Q: What surface does the binder cover on its target, the Fido domain-containing protein from Atopobium minutum?

A: Mainly two helices and an adjoining loop, where nonpolar side chains lie beside several acidic ones. All structures and binding effects here are computed, and none is measured by experiment.

Q: The target sequence is: MDIFTKRLVFDQEELDAVVESVLQLHDEVLASTDFLTYNAHRENEEDAVSSAAYSVFCVPCFDKRYATAINQIASFCVRLAKDHAFADGNKRTASMVPPAMIAYYSNGKCTLCINDDELYECIEGAATGQIDELAFAEILLSKIKMQ

The starting binder, a 69-residue minibinder, is: QSLRDLFEDVDKSIEEFLKDYVDNKNGESISDFLRTLVRKFIKKTPGDDGPILKFYITFKLRKIIKKFQ

Modelled complex:
Amino acid sequence: MDIFTKRLVFDQEELDAVVESVLQLHDEVLASTDFLTYNAHRENEEDAVSSAAYSVFCVPCFDKRYATAINQIASFCVRLAKDHAFADGNKRTASMVPPAMIAYYSNGKCTLCINDDELYECIEGAATGQIDELAFAEILLSKIKMQ
Amino acid sequence: QSLRDLFEDVDKSIEEFLKDYVDNKNGESISDFLRTLVRKFIKKTPGDDGPILKFYITFKLRKIIKKFQ
Repeated sequence: MDIFTKRLVFDQEELDAVVESVLQLHDEVLASTDFLTYNAHRENEEDAVSSAAYSVFCVPCFDKRYATAINQIASFCVRLAKDHAFADGNKRTASMVPPAMIAYYSNGKCTLCINDDELYECIEGAATGQIDELAFAEILLSKIKMQ
Repeated sequence: QSLRDLFEDVDKSIEEFLKDYVDNKNGESISDFLRTLVRKFIKKTPGDDGPILKFYITFKLRKIIKKFQ
């Protein structure tokens, strides 16, 4: 699969799978921190993540943000960071998604080689509108290396 | 060990589990297997690859579970 030239199109199985995968990454974020975790989970986390994934991967449209798999991954990452699906850990959870999806859809042939702080700054800038989503996608593309 | 090799090992483990799960309803639930598989591969794969493997395992297994429901 060439992630650089084609967009992803999810069926219901893939939608449910990406939602569960993001929830599992969020649990990892919570487990690795000293958050006050008593109300760390929100009632509608699953629905919020599903809505973001549906908008990016399931709706056919001509939007440039969804024209390639890398553009979709960038847009999904930004939505996870800014939609506030989780009470805490939204940006940290979002930061785990591009490396994971790039590796998954390349079957391990490609990895995202970006400094953690640089990735986090890009995500924060995109979530606040300081960086365009397409510019974020181009940064991700420039940091992909073949194994 | 490359990510491709790790992904291949994960695929083999999932395939083996599914054979037992379908044939004899082994006592291990899918949730327990997911937890076991994640622990097995992530504990031995420190660093940045941990979340990558967790995503891979969860995504693969969740898609397969839908086929049995």

How do they meet?

A: The binder's third helix lies across the target helices, while its first reaches the loop around target G108. This design is the current lead, the reference for each trial until a variant outranks it.

Q: The first trial is I to L at position 52, in the third helix. What happens?

A: Predicted affinity falls sharply. Binder I52 rests against target P99, and with leucine no reliable complex emerges. The two are equal in size, so the different branching may be a poor fit.

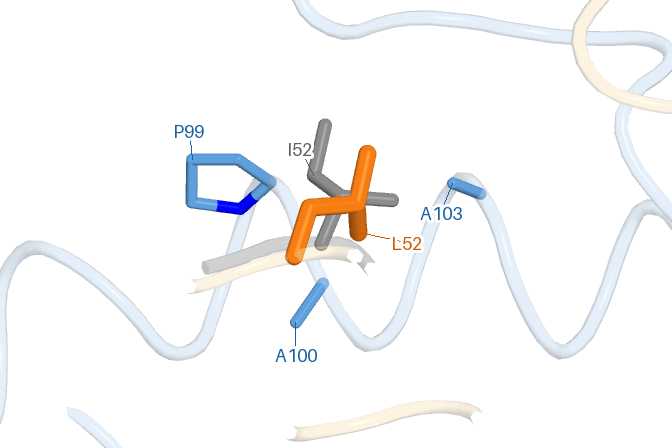
I to L at position 52 by target P99, A100 and A103, with the old side chain gray, the new orange and target residues blue. Here and below, any dashes link polar atoms that lie close in one sampled model; the text counts only contacts that most of the models share.

Q: And G to N at position 50, in the same helix?

A: It is predicted to be harmful. Neither residue keeps steady contact with the target, so direct contacts leave this unexplained. Glycine may suit the backbone near the helix start.

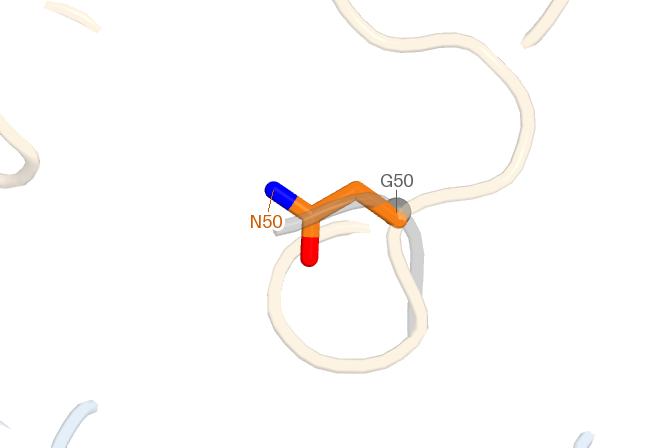
G to N at position 50, with no target residue close enough to draw.

Q: What about K to Q at position 67, near the binder's end?

A: The substitution is predicted to be harmless. Glutamine reaches target E13, where lysine has no lasting contact, but this brings no clear gain and is not kept.

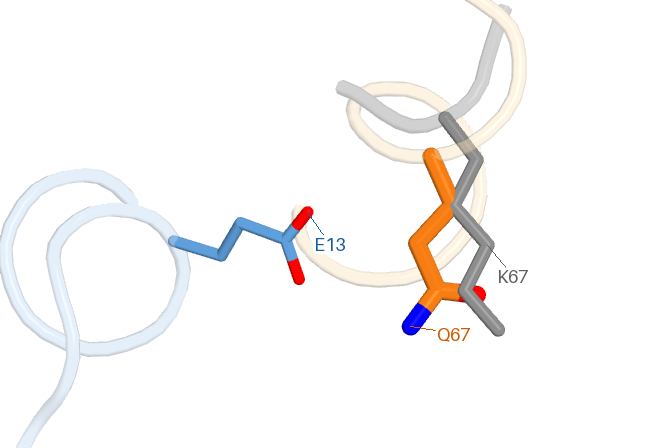
K to Q at position 67, beside target E13.

Q: What does F to M at position 55, in the third helix, do?

A: It is predicted to diminish binding greatly. The ring nestles among target V18, S21, A100, M101 and Y104, whereas methionine gives no dependable placement. A flexible chain probably fills this largely nonpolar pocket less well.

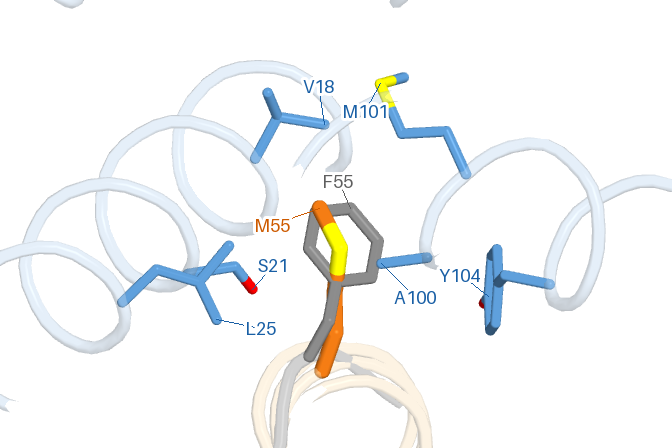
F to M at position 55, among target V18, A100, M101 and Y104.

Q: Suppose R to E at position 4, F to V at 7, F to I at 55 and F to L at 59 come together?

A: The predicted effect is strongly negative, and the binding arrangement becomes uncertain. Three rings go at once: binder F7 by target A103 and the loop, F55 in the pocket, and F59 by target A17, V18 and Y104. Lost packing is plausible, but no single substitution can be blamed.

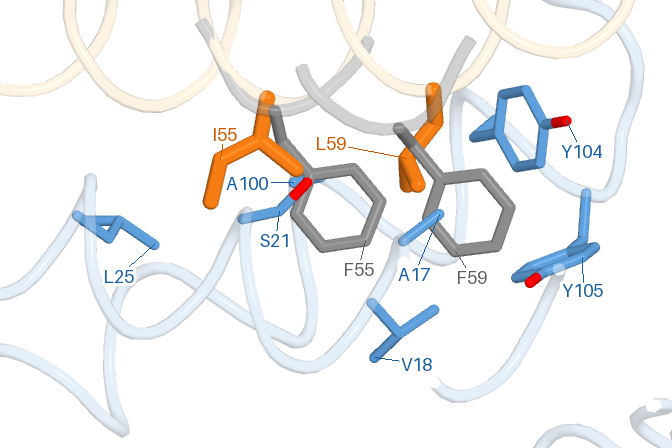
F to I at position 55 and F to L at 59, near target V18, A100 and Y104.

Q: How about Y to E at position 56, F to M at 59, K to L at 60 and K to R at 66?

A: Predicted affinity falls. Binder E56 and M59 still touch target Y104, and R66 gains a salt bridge to target D16. However, the first helix loses contact with target A103, N107 and K109, which may outweigh the gains.

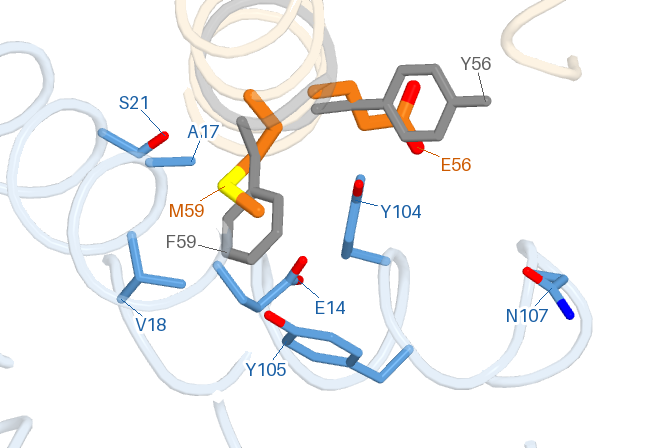
Y to E at position 56 and F to M at 59, near target V18 and Y104.

Q: And P to Q at position 51, F to A at 55, F to Q at 59 and K to R at 66?

A: This set is predicted to be very harmful, and yields no credible complex. It replaces the proline lying against target M96 and both rings flanking target V18, probably removing too much nonpolar surface.

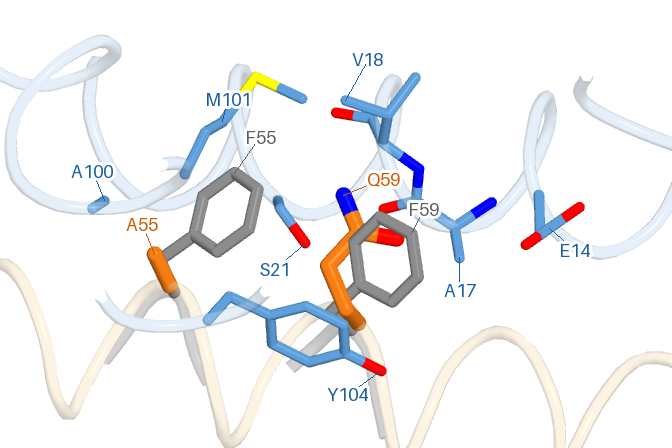
F to A at position 55 and F to Q at 59, laid onto the earlier design's pose near target V18 and Y104.

Q: What of F to L at position 55 alone?

A: Predicted affinity drops steeply, and the binder has no trustworthy position. Leucine is nonpolar, like methionine, so the pocket by target A100 and Y104 seems to need the ring's size and flatness too.

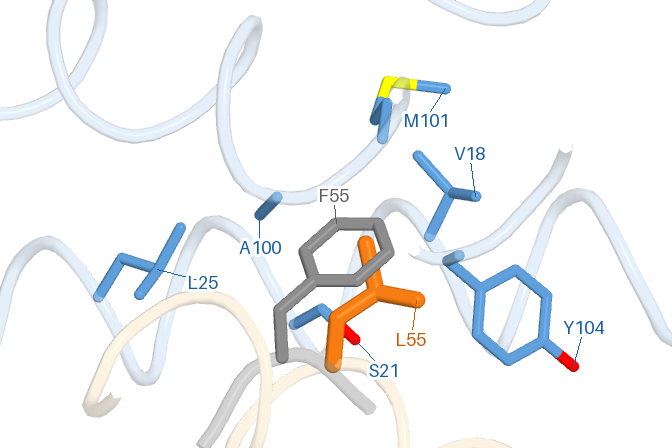
F to L at position 55, among target V18, A100, M101 and Y104.

Q: How does K to R at position 54, also in the third helix, fare?

A: The predicted effect is neutral, so lysine stays. Both side chains touch target Q24 and form a salt bridge with target E28. Arginine adds contact with target L25, without evident benefit.

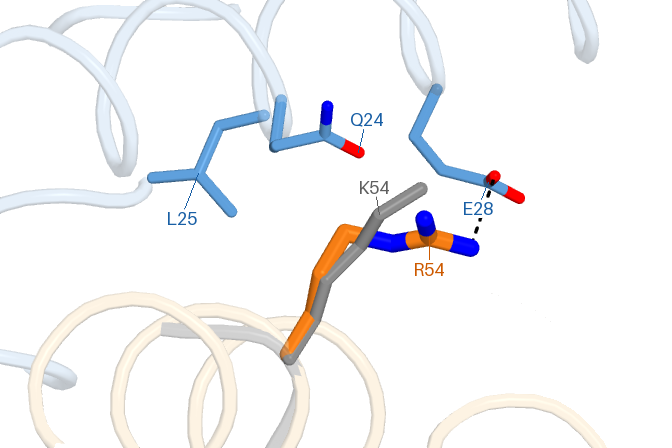
K to R at position 54, beside target Q24, L25 and E28.

Q: Take Y to H at position 56, R to H at 62, K to L at 63 and K to A at 67.

A: Together they are predicted to be harmless, though they are not adopted. Binder H56 still meets target Y104, and H62 adds contact with target E20. Binder L63 gives up the salt bridge to target E14 but lies against target E13, E14 and A17, perhaps an even trade.

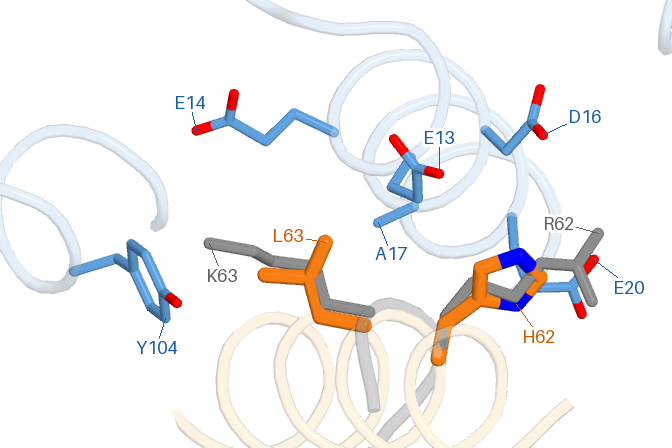
R to H at position 62 and K to L at 63, near target E14, D16 and E20.

Q: What about L to R at position 34, in the second helix?

A: It is predicted to boost binding, and becomes the current lead. Leucine makes no steady contact, while arginine hydrogen-bonds to target Q24. Its length and polar tip apparently let this helix join the interface, and its charge may suit the acidic surroundings.

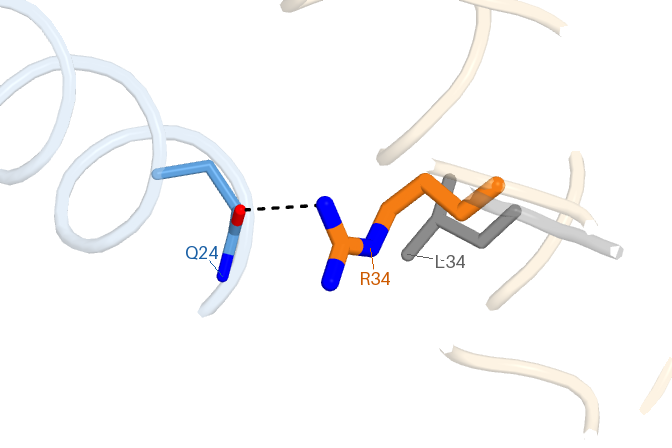
L to R at position 34, beside target Q24.

Q: With that arginine in place, what does F to M at position 59 do?

A: Predicted affinity holds steady, and the current lead stands. Methionine loses contact with target E14 but still covers target A17, V18 and Y104, and the backbone hydrogen bond to target S21 survives. A ring seems dispensable here.

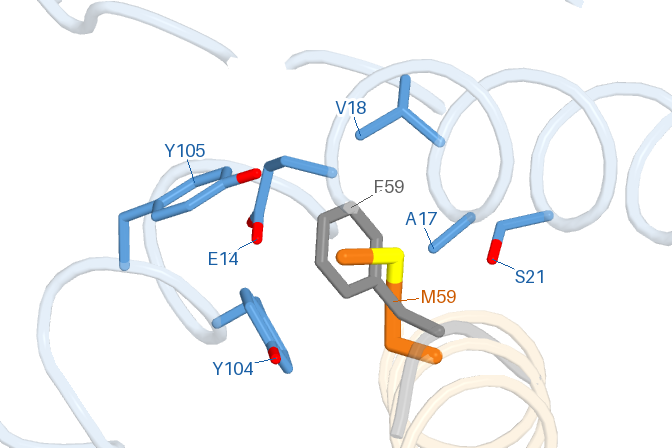
F to M at position 59, near target A17, V18, S21 and Y104.

Q: And R to K at position 4, K to Q at 54, F to L at 55 and Y to Q at 56?

A: The combination is predicted to diminish binding severely, with no reliable fit to the target. Leucine in the pocket could suffice to explain this, given its earlier result alone.

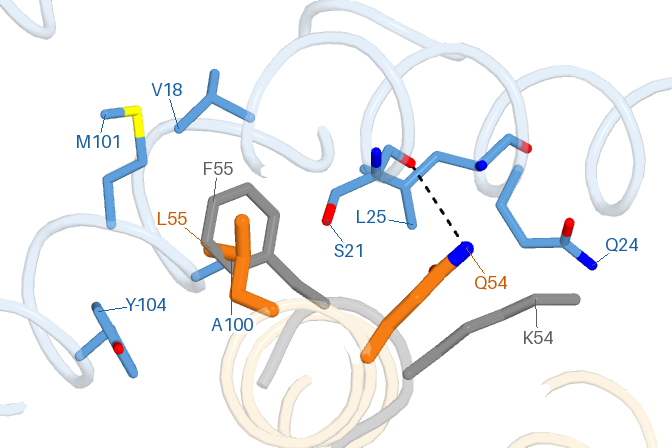
K to Q at position 54 and F to L at 55, near target Q24, A100 and Y104.

Q: What follows from L to R at position 3, D to N at 48, F to Q at 59 and R to K at 62?

A: The predicted effect is heavily negative. Binder N48, in a loop, replaces a like-charge encounter with target D116 by a hydrogen bond. Yet polar Q59 loses target V18, K62 loses the salt bridge to target D16, and first-helix contacts with the target loop are lost. These costs may dominate.

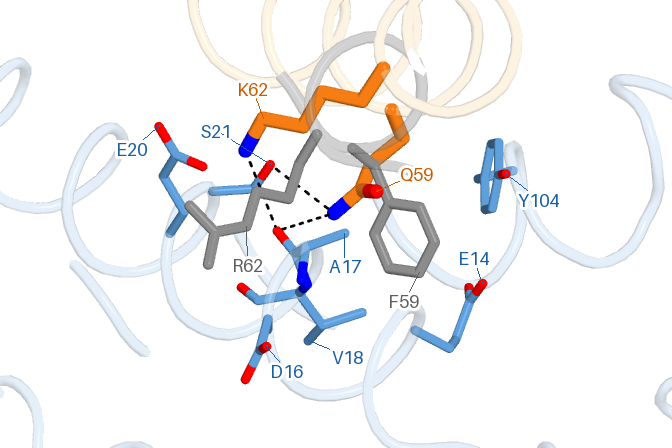
F to Q at position 59 and R to K at 62, near target D16, V18, E20 and S21.

Q: How about L to N at position 3, F to E at 7, K to L at 60 and R to L at 62?

A: Predicted affinity plunges, and no convincing complex forms. A charge replaces the ring against target A103, and leucine cannot make arginine's salt bridges to target D16 and E20. Either could contribute.

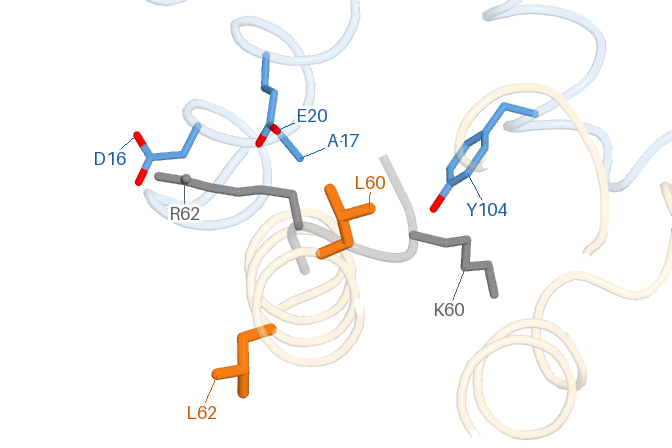
K to L at position 60 and R to L at 62, laid onto the earlier design's pose near target D16, E20 and Y104.

Q: What does K to Q at position 54 do by itself?

A: It is predicted to be harmful. Glutamine hydrogen-bonds to target Q24, but the salt bridge to target E28 disappears, as does binder F59's backbone bond to target S21. The new polar contact seems insufficient compensation.

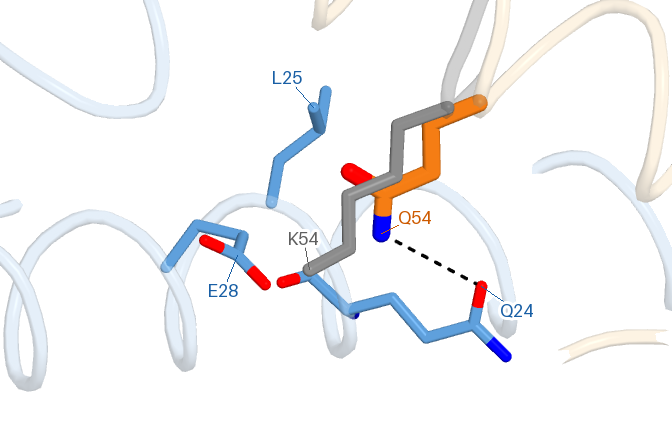
K to Q at position 54, beside target Q24, L25 and E28.

Q: And F to I at position 7, I to M at 52, Y to E at 56 and R to M at 62?

A: They are predicted to diminish binding drastically, leaving the binder's placement unresolved. The original residues meet the target's loop, P99, Y104 and D16 respectively, so the cause could lie at several sites.

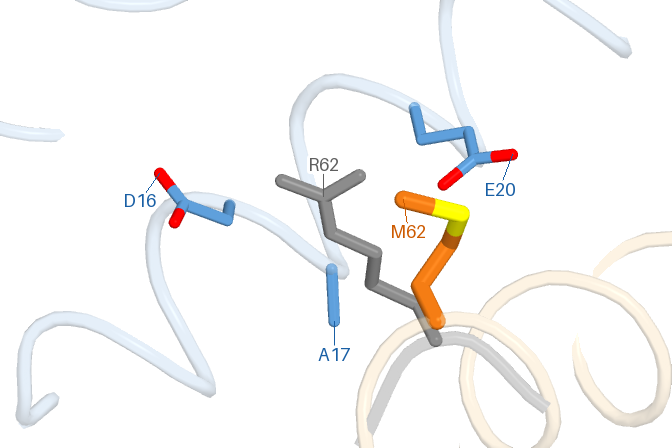
R to M at position 62, laid onto the earlier design's pose near target D16, A17 and E20.

Q: What about R to E at position 4, I to A at 52, K to I at 54 and F to M at 59?

A: This set is predicted to be helpful, and all four substitutions enter the current lead. Binder I54 trades the salt bridge for packing against target Q24, L25 and E28, so charge there appears optional. Binder A52 only grazes target P99, E4 keeps its loop contacts, and M59 still covers target V18 and Y104. Binder K63 also gains a hydrogen bond to target Y104. A smaller residue at 52 may let the helix settle, but no substitution can claim the gain alone.

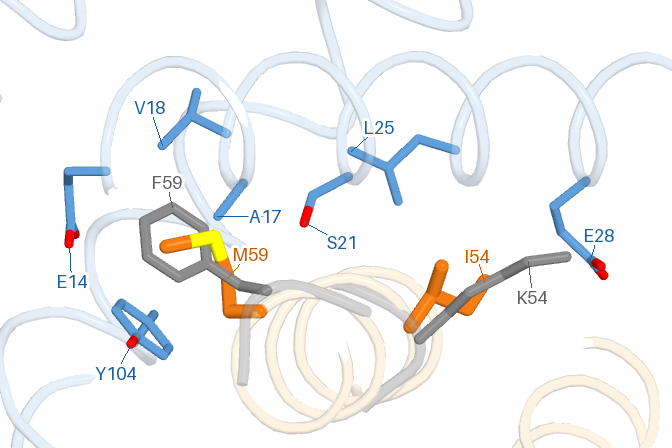
K to I at position 54 and F to M at 59, near target V18, L25, E28 and Y104.

Q: And R to H at position 62 on that design?

A: Predicted affinity is essentially unchanged, so arginine stays. Histidine still touches target D16 and A17, and a hydrogen bond to target E20 may make up for the lost salt bridges.

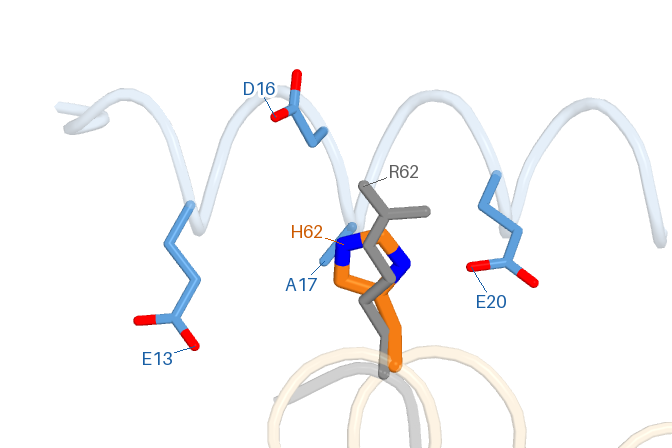
R to H at position 62, near target D16, A17 and E20.

Q: Which design comes out best overall?

A: The one carrying E4, R34, A52, I54 and M59, which has a confidently modelled interface and higher predicted affinity than the start: QSLEDLFEDVDKSIEEFLKDYVDNKNGESISDFRRTLVRKFIKKTPGDDGPALIFYITMKLRKIIKKFQ

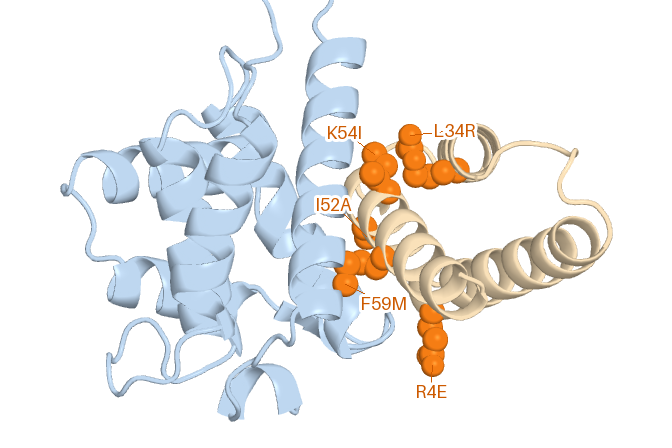
The final complex, with the target pale blue, the binder pale orange and side chains that differ from the start as orange spheres.

Q: What does this target want from a binder?

A: The predictions favor phenylalanine at position 55, in the pocket by target V18, A100, M101 and Y104. Beside it, they favor a large nonpolar residue at 59, either phenylalanine or methionine. Position 54 accepts a positive side chain facing target E28 or, in combination, isoleucine against target L25. Around the edge, arginine at 34 reaches target Q24, and arginine or histidine at 62 suits target D16 and E20.

They also favor keeping G50, and leaning toward F7 by the target loop, although that ring is never replaced alone. Alanine at 52 works in combination. The substitutions to avoid are leucine at 52, glutamine at 54, non-aromatic residues at 55 and, less certainly, glutamine at 59.